# Side-chain replacements in a nanobody against a Paenibacillus ABM domain protein

The surface covered by this nanobody spans helices, a loop and a strand of an ABM domain-containing protein from Paenibacillus. It mixes hydrophobic side chains, mainly leucines, with charged and polar ones. The structures and binding outcomes described here all come from a predictive model, and none has been measured.

Target sequence: MVIIHAYFHVRTDALEAFMEQTKPLIESSTAEPGNISYALYRDVDQPNVLIMVEEWKDEQAVAIHNETPHLLQFLHQTKPLLAKPIQLKKYTVQS

Starting nanobody: EVQLQASGGGFVQPGGSLRLSCAASGYIFIFNGMGWFRQAPGKEREFVSAISWYRGGTTYYADSVKGRFTISRDNSKNTVYLQMNSLRAEDTATYYCAPVFIWDGEPLTDLFDYWGQGTQVTVSS

In silico complex, binder last:
């Protein structure tokens, strides 16, 4: 199992627009056969800081996701809404 | 963490050639491509070339380098190369490699802050 954390720092004036863009991303990503879960969380103390928590069956599922139109369109559309570059972290569950 | 190490720079005369290497480690598979960028002193970093990591290795080039530079990869070594031929003085810069996402033939740049150490290329007579 592969876990991905994607941290977004959204411009304060762009939060609503960013949140709207995440809806089709989450819907389409959870429909991918290799997806276990795909959910967005907001920092309680920093309302413009959000994390996408993703769980994938394996690295191949992540590679497929990274080629999907729904992810790539989301990244293209939300880039101007961000205050900072996206930070990605990956964790592999060991057996 | 993503770790990137660019190497192979040097001093070369106009019309000469150099081959750059970028060894990547860490979470590289969470991106769909790798790119080369360059920055001359006092200028902004600019896109040079990119290659898709997973699809048949589709390549992308800035207009200024098309026909002179060739990007390639070796997935077994997590390494990307830039063969630079017919070098010109305007190619003088620090060259960086970085992960990218490629959408519809267009690399999405500046999404991430994963810049490794650069390698200096100097083209002068």
């Amino acid at each position: 199992m592969v876990i991905i954390h994607a941290y977004f720092h959204v411009r304060t004036d762009a939060l609503e627009a960013f949140m709207e863009q995440t809806k089709p991303l989450i819907e389409s990503s959870t429909a991918e056969p290799g997806n276990i879960s795909y959910a967005l969380y907001r920092d309680v103390d920093q309302p413009n800081v959000l994390i996408m928590v993703e769980e994938w069956k394996d690295e191949q599922a992540v590679a497929i996701h990274n080629e999907t139109p729904h992810l790539l369109q989301f990244l293209h559309q939300t880039k101007p809404l961000l205050a900072k570059p996206i930070q990605l972290k990956k964790y592999t569950v060991q057996s | 963490e993503v770790q990137l190490q660019a190497s192979g720079g040097g001093f070369v005369q106009p019309g000469g050639s150099l081959r750059l290497s970028c060894a990547a480690s860490g979470y590289i598979f969470i991106f769909n491509g790798m790119g080369w960028f360059r920055q001359a002193p006092g200028k902004e970093r600019e896109f040079v070339s990119a290659i898709s990591w997973y699809r048949g290795g589709t390549t992308y080039y800035a207009d200024s380098v098309k026909g002179r530079f060739t990007i390639s990869r070796d997935n077994s070594k997590n390494t990307v190369y830039l063969q630079m031929n017919s070098l010109r003085a305007e190619d003088t810069a620090t060259y960086y490699c970085a992960p990218v996402f490629i959408w519809d033939g267009e690399p999405l740049t500046d999404l991430f802050d994963y810049w490794g150490q650069g390698t200096q290329v100097t083209v002068s007579s």

Numbering runs sequentially along each chain and follows no antibody scheme. At the start, the binder's CDR1 loop lies against target Glu59, Asn66, Leu88 and Lys90, while CDR2 meets target Ala63 and Glu67. CDR3 covers the target helix bearing Leu71, Leu72, Leu75, His76 and Lys79, and reaches the stretch from Pro85 to Leu88.

Every replacement is made in the binder. Each trial is built on and compared with the baseline, the best design so far.

## Trial 1

Phe112Trp, Asp113Tyr and Tyr114Leu together give a much poorer predicted binder, so the baseline stands. In the original CDR3, Phe112 rests on target Ile86 and Leu88, Asp113 lies against target Pro85, and Tyr114 hydrogen-bonds to the backbone of target Leu88. The variant cannot be placed reliably. Larger rings may crowd this stretch, but no single replacement can be blamed.

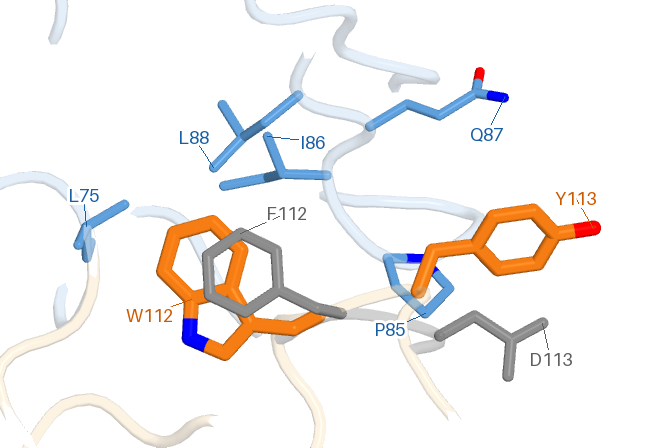
Asp113Tyr and Phe112Trp near target Pro85, Ile86 and Leu88, with old side chains gray, new ones orange and target residues blue. Dashes in these pictures mark polar contacts in a single prediction; the text counts only contacts that most of the models share.

## Trial 2

With Pro107Phe and Leu111Phe, the design is a far poorer predicted binder and is dropped. In CDR3, Pro107 has no lasting target contact, whereas Leu111 packs against target Leu75 and Lys79 and forms a backbone-to-backbone hydrogen bond with target Ile86. No dependable complex emerges. The ring at 111 may fit badly, or losing proline may loosen the loop.

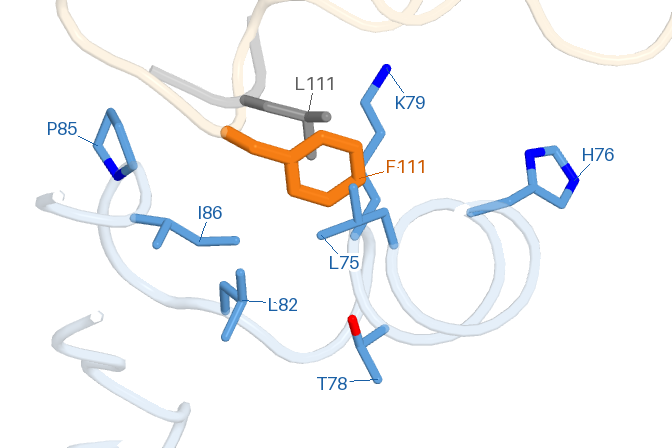
Leu111Phe with target Leu75, Lys79, Leu82 and Ile86.

## Trial 3

Ser52Arg and Asp110Gly make a better predicted binder, which becomes the baseline. In CDR2, Ser52 only grazes target Glu67, but the longer, positively charged arginine forms a salt bridge with it. Position 110 in CDR3 skims target Lys79 before and after, and Leu111 loses its packing on target Leu75. The salt bridge is a plausible source of the gain, though glycine may contribute.

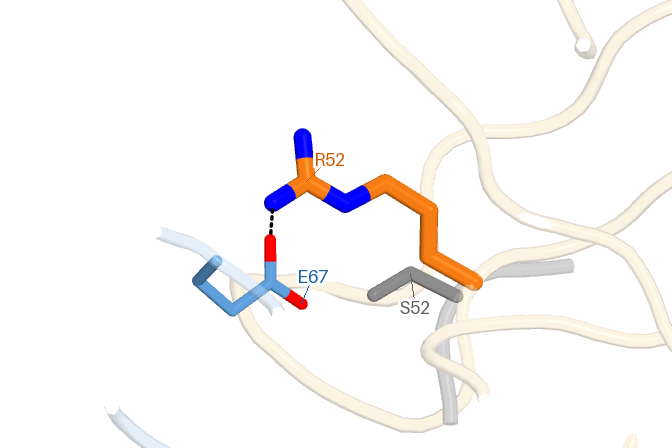
Ser52Arg with target Glu67.

## Trial 4

After Tyr27Glu and Trp103Ser, the design is about as good a predicted binder as before, and the baseline stays. Glu27 in CDR1 lies against target Lys90, as the tyrosine does. In CDR3, Trp103 covers target Leu72, Gln73 and His76, while serine only brushes Leu72; binder Leu108 also leaves target His76. The large ring seems dispensable, unless Glu27 offsets its loss.

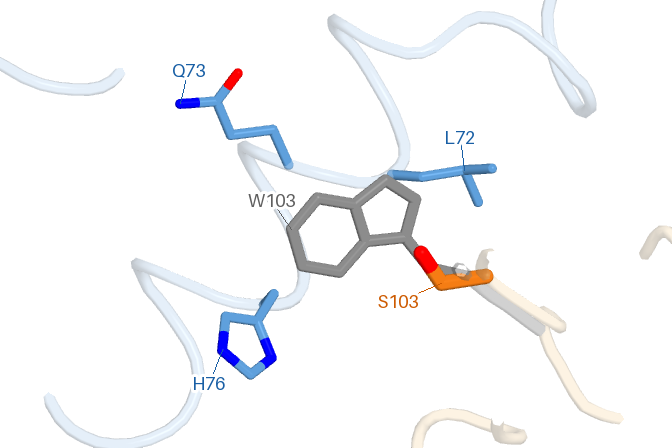
Trp103Ser with target Leu72, Gln73 and His76.

## Trial 5

The pair Gly110Asp and Leu111Ile yields a poorer predicted binder and is not kept. The restored aspartate makes only glancing contact with target Lys79 and Pro85. Ile111 retains the backbone bond to target Ile86 and extends its packing from target Lys79 to Leu75 and Ile86. These contacts do not explain the decline, which may reflect less backbone freedom without glycine or with a β-branched side chain.

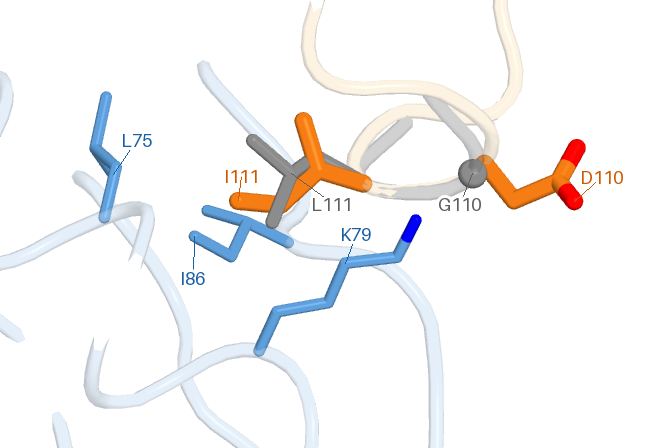
Leu111Ile and Gly110Asp with target Leu75, Lys79 and Ile86.

## Trial 6

Asn32Ser with Leu111Phe is a much poorer predicted binder, leaving the baseline in place. Asn32 in CDR1 hydrogen-bonds to the backbone of target Asn66 and lies against Asn66 and Glu67, which the shorter serine may struggle to reach. The variant's position on the target is uncertain. Phe111 has now twice accompanied that result, suggesting a poor fit for the ring, although it never appears alone.

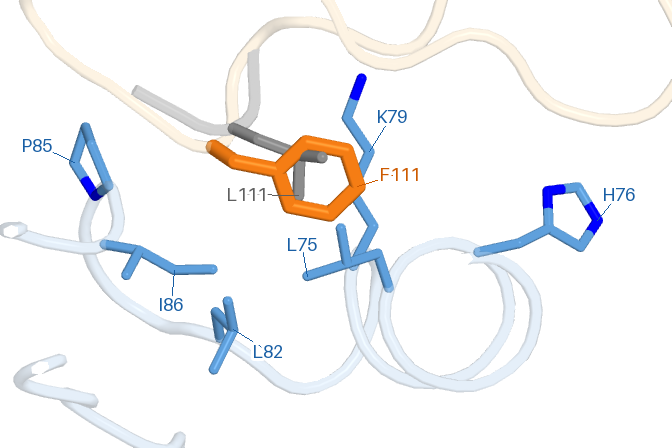
Leu111Phe among target Leu75, Lys79, Leu82 and Ile86.

## Trial 7

Combining Phe29Ser and Ile30Leu produces a better predicted binder, and both carry forward. In CDR1, Phe29 packs against target Glu59 and Lys90. Serine hydrogen-bonds to both and keeps the backbone bond to target Asn66, so a hydroxyl seems to suit these charged neighbors.

Leu30 still rests on target Leu88 and Lys90 and adds hydrophobic packing on target Ile4, though it lacks Ile30's backbone bond to Asn66. Elsewhere, Asn32 gains a hydrogen bond to target Glu67, and Leu111 regains target Leu75. Either replacement could account for the improvement.

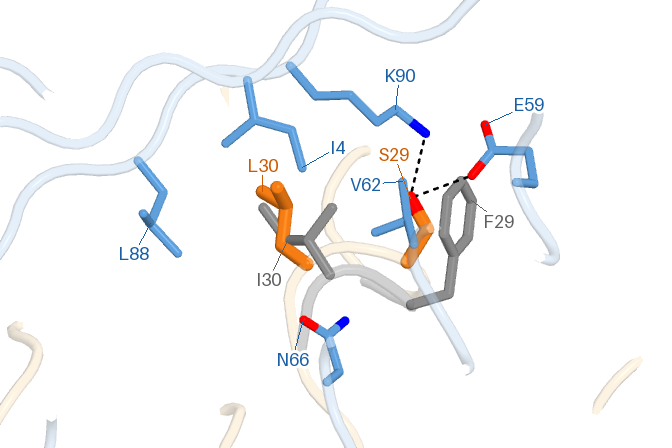
Ile30Leu and Phe29Ser with target Ile4, Glu59, Asn66, Leu88 and Lys90.

## Trial 8

Leu30Pro and Leu111Thr leave a far poorer predicted binder, which is set aside. The model finds no trustworthy arrangement of the complex. Both leucines supply packing in the baseline, Leu30 on target Ile4, Leu88 and Lys90, and Leu111 on target Leu75 and Lys79. Proline restricts the backbone and threonine is shorter and more polar, so either could disturb the fit.

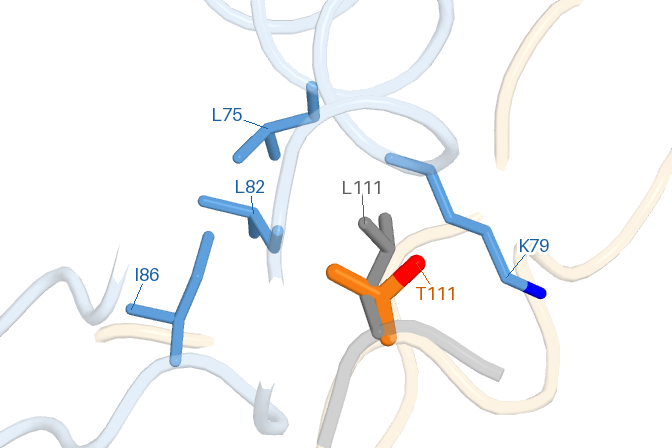
Leu111Thr with target Leu75, Lys79, Leu82 and Ile86.

## Trial 9

Arg52Lys plus Tyr54Trp is neither a better nor a poorer predicted binder, and the baseline is retained. Lysine preserves the salt bridge to target Glu67, suggesting that either long, positive side chain can serve at 52. Nearby in CDR2, Tyr54 packs against target Ala63, while the larger tryptophan only skims Ala63 and Glu67.

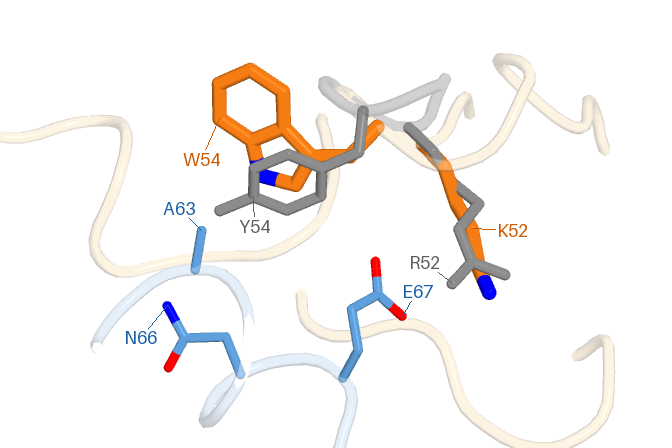
Tyr54Trp and Arg52Lys with target Ala63, Asn66 and Glu67.

## Trial 10

The design carrying Leu108Tyr and Leu111Ser is a much poorer predicted binder and is discarded. In CDR3, Tyr108 keeps the leucine's packing on target Leu75 and His76, adds Lys79, and hydrogen-bonds to the Leu75 backbone. Ser111 stays bonded to target Ile86 and lies against it, but gives up Leu75 and Lys79. Binder Thr109 loses its backbone bond to target Lys79, while Phe112 picks up Leu75. The new contacts apparently fail to make up for those lost.

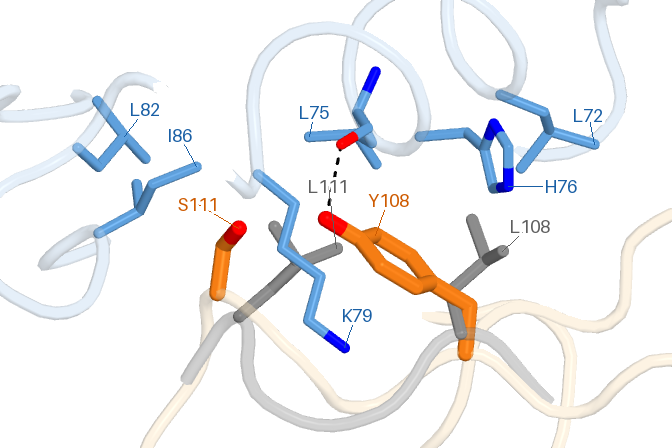
Leu111Ser and Leu108Tyr with target Leu75, His76, Lys79 and Ile86.

## Trial 11

Ser29Lys and Leu111Ile also make a much poorer predicted binder, so neither is adopted. Lys29 keeps the backbone bond to target Asn66 but loses the hydrogen bonds to target Glu59 and Lys90, and Asn32 loses its bond to the Asn66 backbone. Ile111 holds the leucine's contacts and adds packing on target Leu82 and Ile86. Binder Arg55 gains a salt bridge to target Glu67, and Phe112 reaches target Leu75. The lost CDR1 bonds may outweigh these additions, though isoleucine may itself carry a cost.

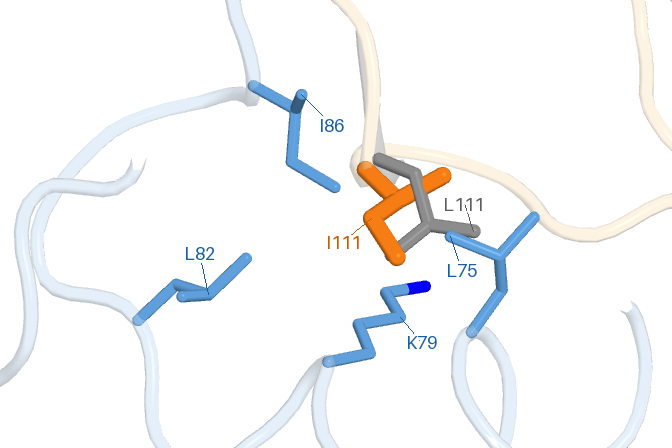
Leu111Ile with target Leu75, Lys79, Leu82 and Ile86.

## Trial 12

With Leu30Trp, Arg52Phe and Tyr114Asn, the result is a far poorer predicted binder, and the baseline holds. No reliable placement is found, so the causes are conjecture. Tryptophan may be too large beside target Ile4 and Leu88, phenylalanine cannot form a salt bridge with target Glu67, and asparagine may not reproduce Tyr114's bond to the target Leu88 backbone.

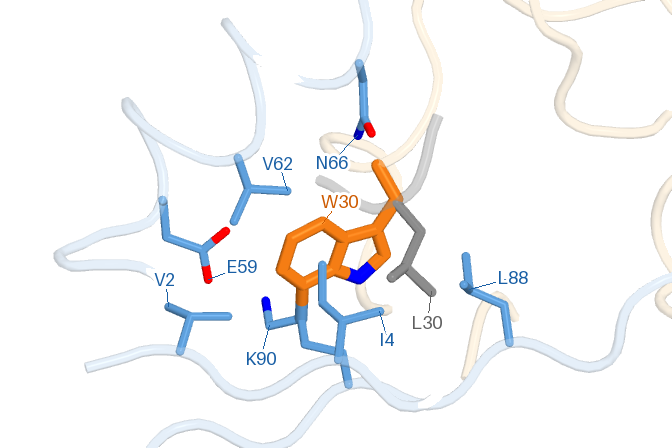
Leu30Trp with target Ile4, Val62, Leu88 and Lys90.

## Trial 13

Val100Leu and Trp103Asp give a better predicted binder, which takes over as the baseline. Neither residue at CDR3 position 100 has a sustained target contact. Asp103 still packs against target Leu72, drops Gln73, and trades the ring's packing on His76 for a hydrogen bond. Binder Tyr27 also gains contact with target Lys89. A carboxylate is a natural partner for histidine, although Leu100 could be helping by shaping the loop.

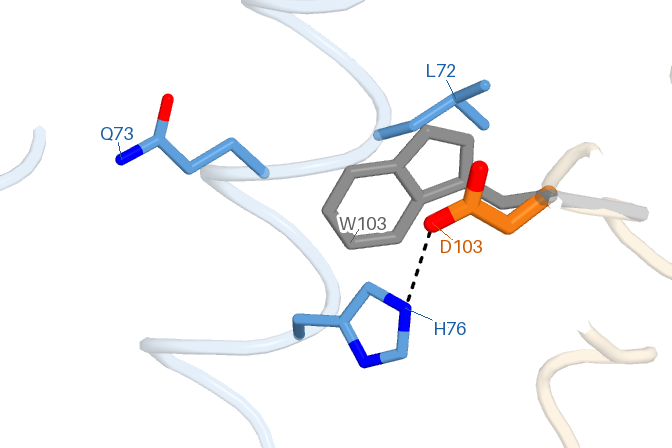
Trp103Asp with target Leu72, Gln73 and His76.

## Trial 14

Arg55Tyr together with Phe112Met is a much poorer predicted binder and goes no further. Tyr55 in CDR2 lies against target Glu67 as the arginine does, and Met112 retains the packing on target Ile86 and Leu88. These unchanged partners leave the drop unexplained. Losing a positive charge near Glu67, or swapping a rigid ring for a flexible chain, might matter.

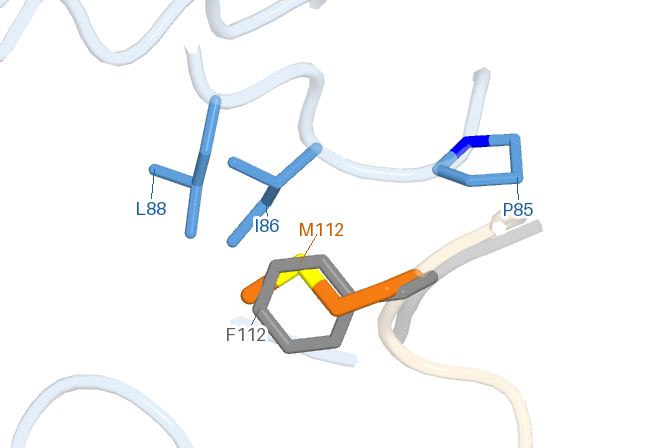
Phe112Met with target Pro85, Ile86 and Leu88.

## Trial 15

Asn32Gln and Leu111Thr result in a far poorer predicted binder, and the baseline is unchanged. Gln32 keeps the hydrogen bonds to target Glu67 and the Asn66 backbone. Thr111 remains bonded to target Ile86 and packs there, but leaves Leu75 and Lys79, while Phe112 gains Leu75. The pattern resembles that of Ser111 and suggests that the backbone bond is insufficient without a suitable hydrophobic side chain.

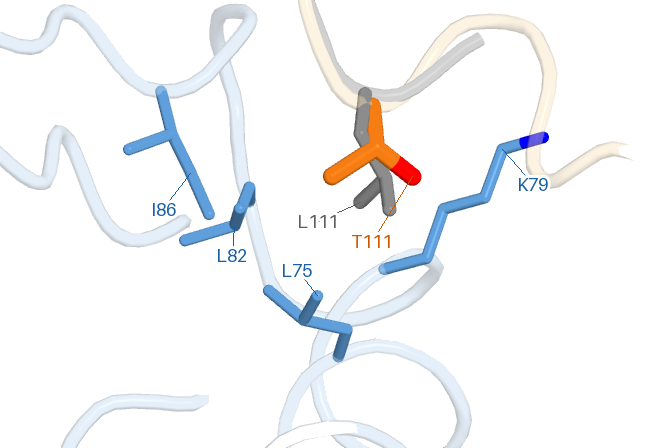
Leu111Thr beside target Leu75, Lys79, Leu82 and Ile86.

## Trial 16

The variant with Asp103Glu and Phe112Val is a much poorer predicted binder and is not carried forward. Glu103 preserves the contact with target Leu72 and the hydrogen bond to His76, and also packs against His76. Val112 only grazes target Pro85 and Ile86 and loses Leu88. Binder Phe101 exchanges target Leu71 for Leu88, and Tyr27 leaves target Lys89. Valine is probably too small to stand in for the ring, though Glu103 cannot be cleared.

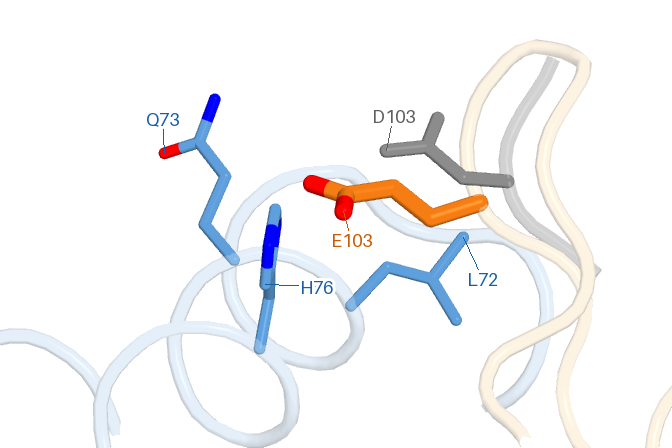
Asp103Glu with target Leu72, Gln73 and His76.

## Trial 17

Thr109Asp and Leu111Met make a poorer predicted binder, so the baseline remains. In CDR3, Asp109 keeps the backbone bond to target Lys79 and adds a salt bridge with it, while Met111 reproduces the leucine's contacts. Binder Arg55 gains a salt bridge to target Glu67, but Asp103 loses its hydrogen bond to target His76. That loss or methionine's flexibility may be responsible; the added charge pairs bring no net benefit.

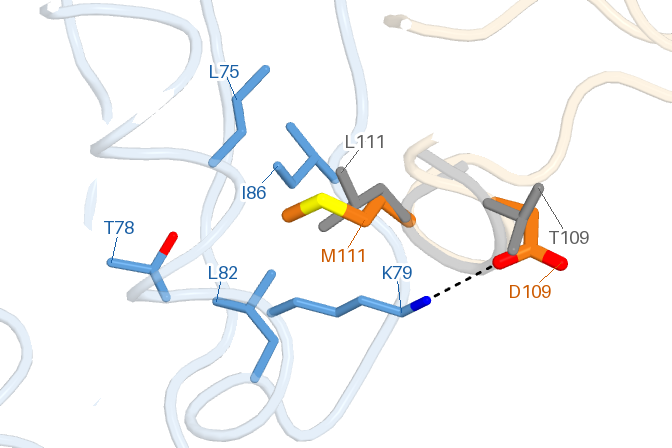
Leu111Met and Thr109Asp with target Leu75, Lys79 and Ile86.

## Trial 18

Gly33Ala, Tyr54Lys and Asp113Asn yield a better predicted binder, and all are kept. Position 33 in CDR1 has no persistent target contact either way. Lys54 skims target Glu67 as Tyr54 does in the baseline, and Asn113 stays against target Pro85. Asn32 loses its hydrogen bond to target Glu67, and Arg55 its packing there. The contacts do not account for the gain. A stiffer CDR1 or a more positive charge near Glu67 is a possible cause.

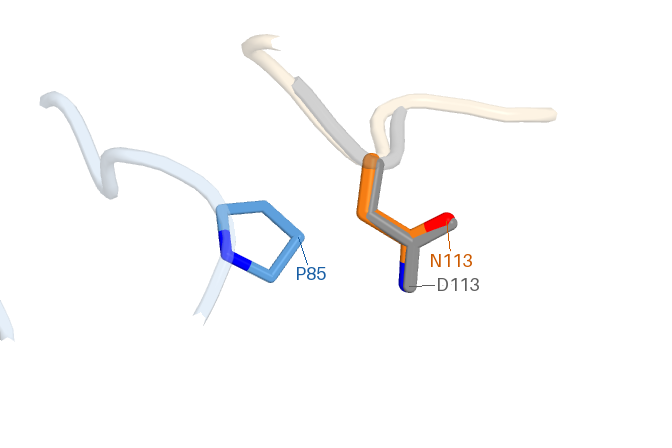
Asp113Asn with target Pro85.

## The best design

The design from trial 18 is the best overall. It is a far better predicted binder than the starting nanobody, and its interface is modelled with confidence. It carries Phe29Ser, Ile30Leu, Gly33Ala, Ser52Arg, Tyr54Lys, Val100Leu, Trp103Asp, Asp110Gly and Asp113Asn.

Final nanobody: EVQLQASGGGFVQPGGSLRLSCAASGYISLFNAMGWFRQAPGKEREFVSAIRWKRGGTTYYADSVKGRFTISRDNSKNTVYLQMNSLRAEDTATYYCAPLFIDDGEPLTGLFNYWGQGTQVTVSS

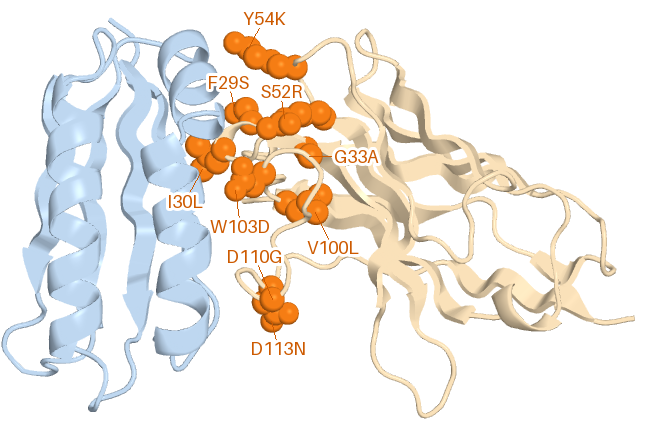
The whole final complex, with the target pale blue, the binder pale orange and the side chains that differ from the start shown as orange spheres.

## What this target wants from a binder

The predictions favor closely fitted hydrophobic side chains with polar partners around them. Because replacements always come in groups, the preference at any single position is an inference.

The hydrophobic contacts center on target Leu75 and Leu88. Binder Phe101, Leu108 and Leu111 cover Leu75, while Leu30, Phe31 and Phe112 cover Leu88. The predictions favor keeping leucine at 111, since every design with Phe, Ile, Met, Thr or Ser there is a poorer predicted binder. The same holds for Phe112 against Trp, Met or Val. Position 30 appears to suit a medium aliphatic side chain that reaches target Ile4.

Among polar contacts, the predictions favor serine at 29 for target Glu59 and Lys90, arginine or lysine at 52 for target Glu67, and aspartate at 103 for target His76. The best design also preserves hydrogen bonds from binder Asn32, Leu111 and Tyr114 to the backbone of target Asn66, Ile86 and Leu88, respectively, and the backbone bond between Thr109 and target Lys79.

The predictions argue against bulkier rings at 30, 111 and 112, proline at 30, lysine at 29, and short polar side chains at 111. They also argue against adding a salt bridge or extra packing at the expense of the hydrogen bonds and leucine contacts already in place.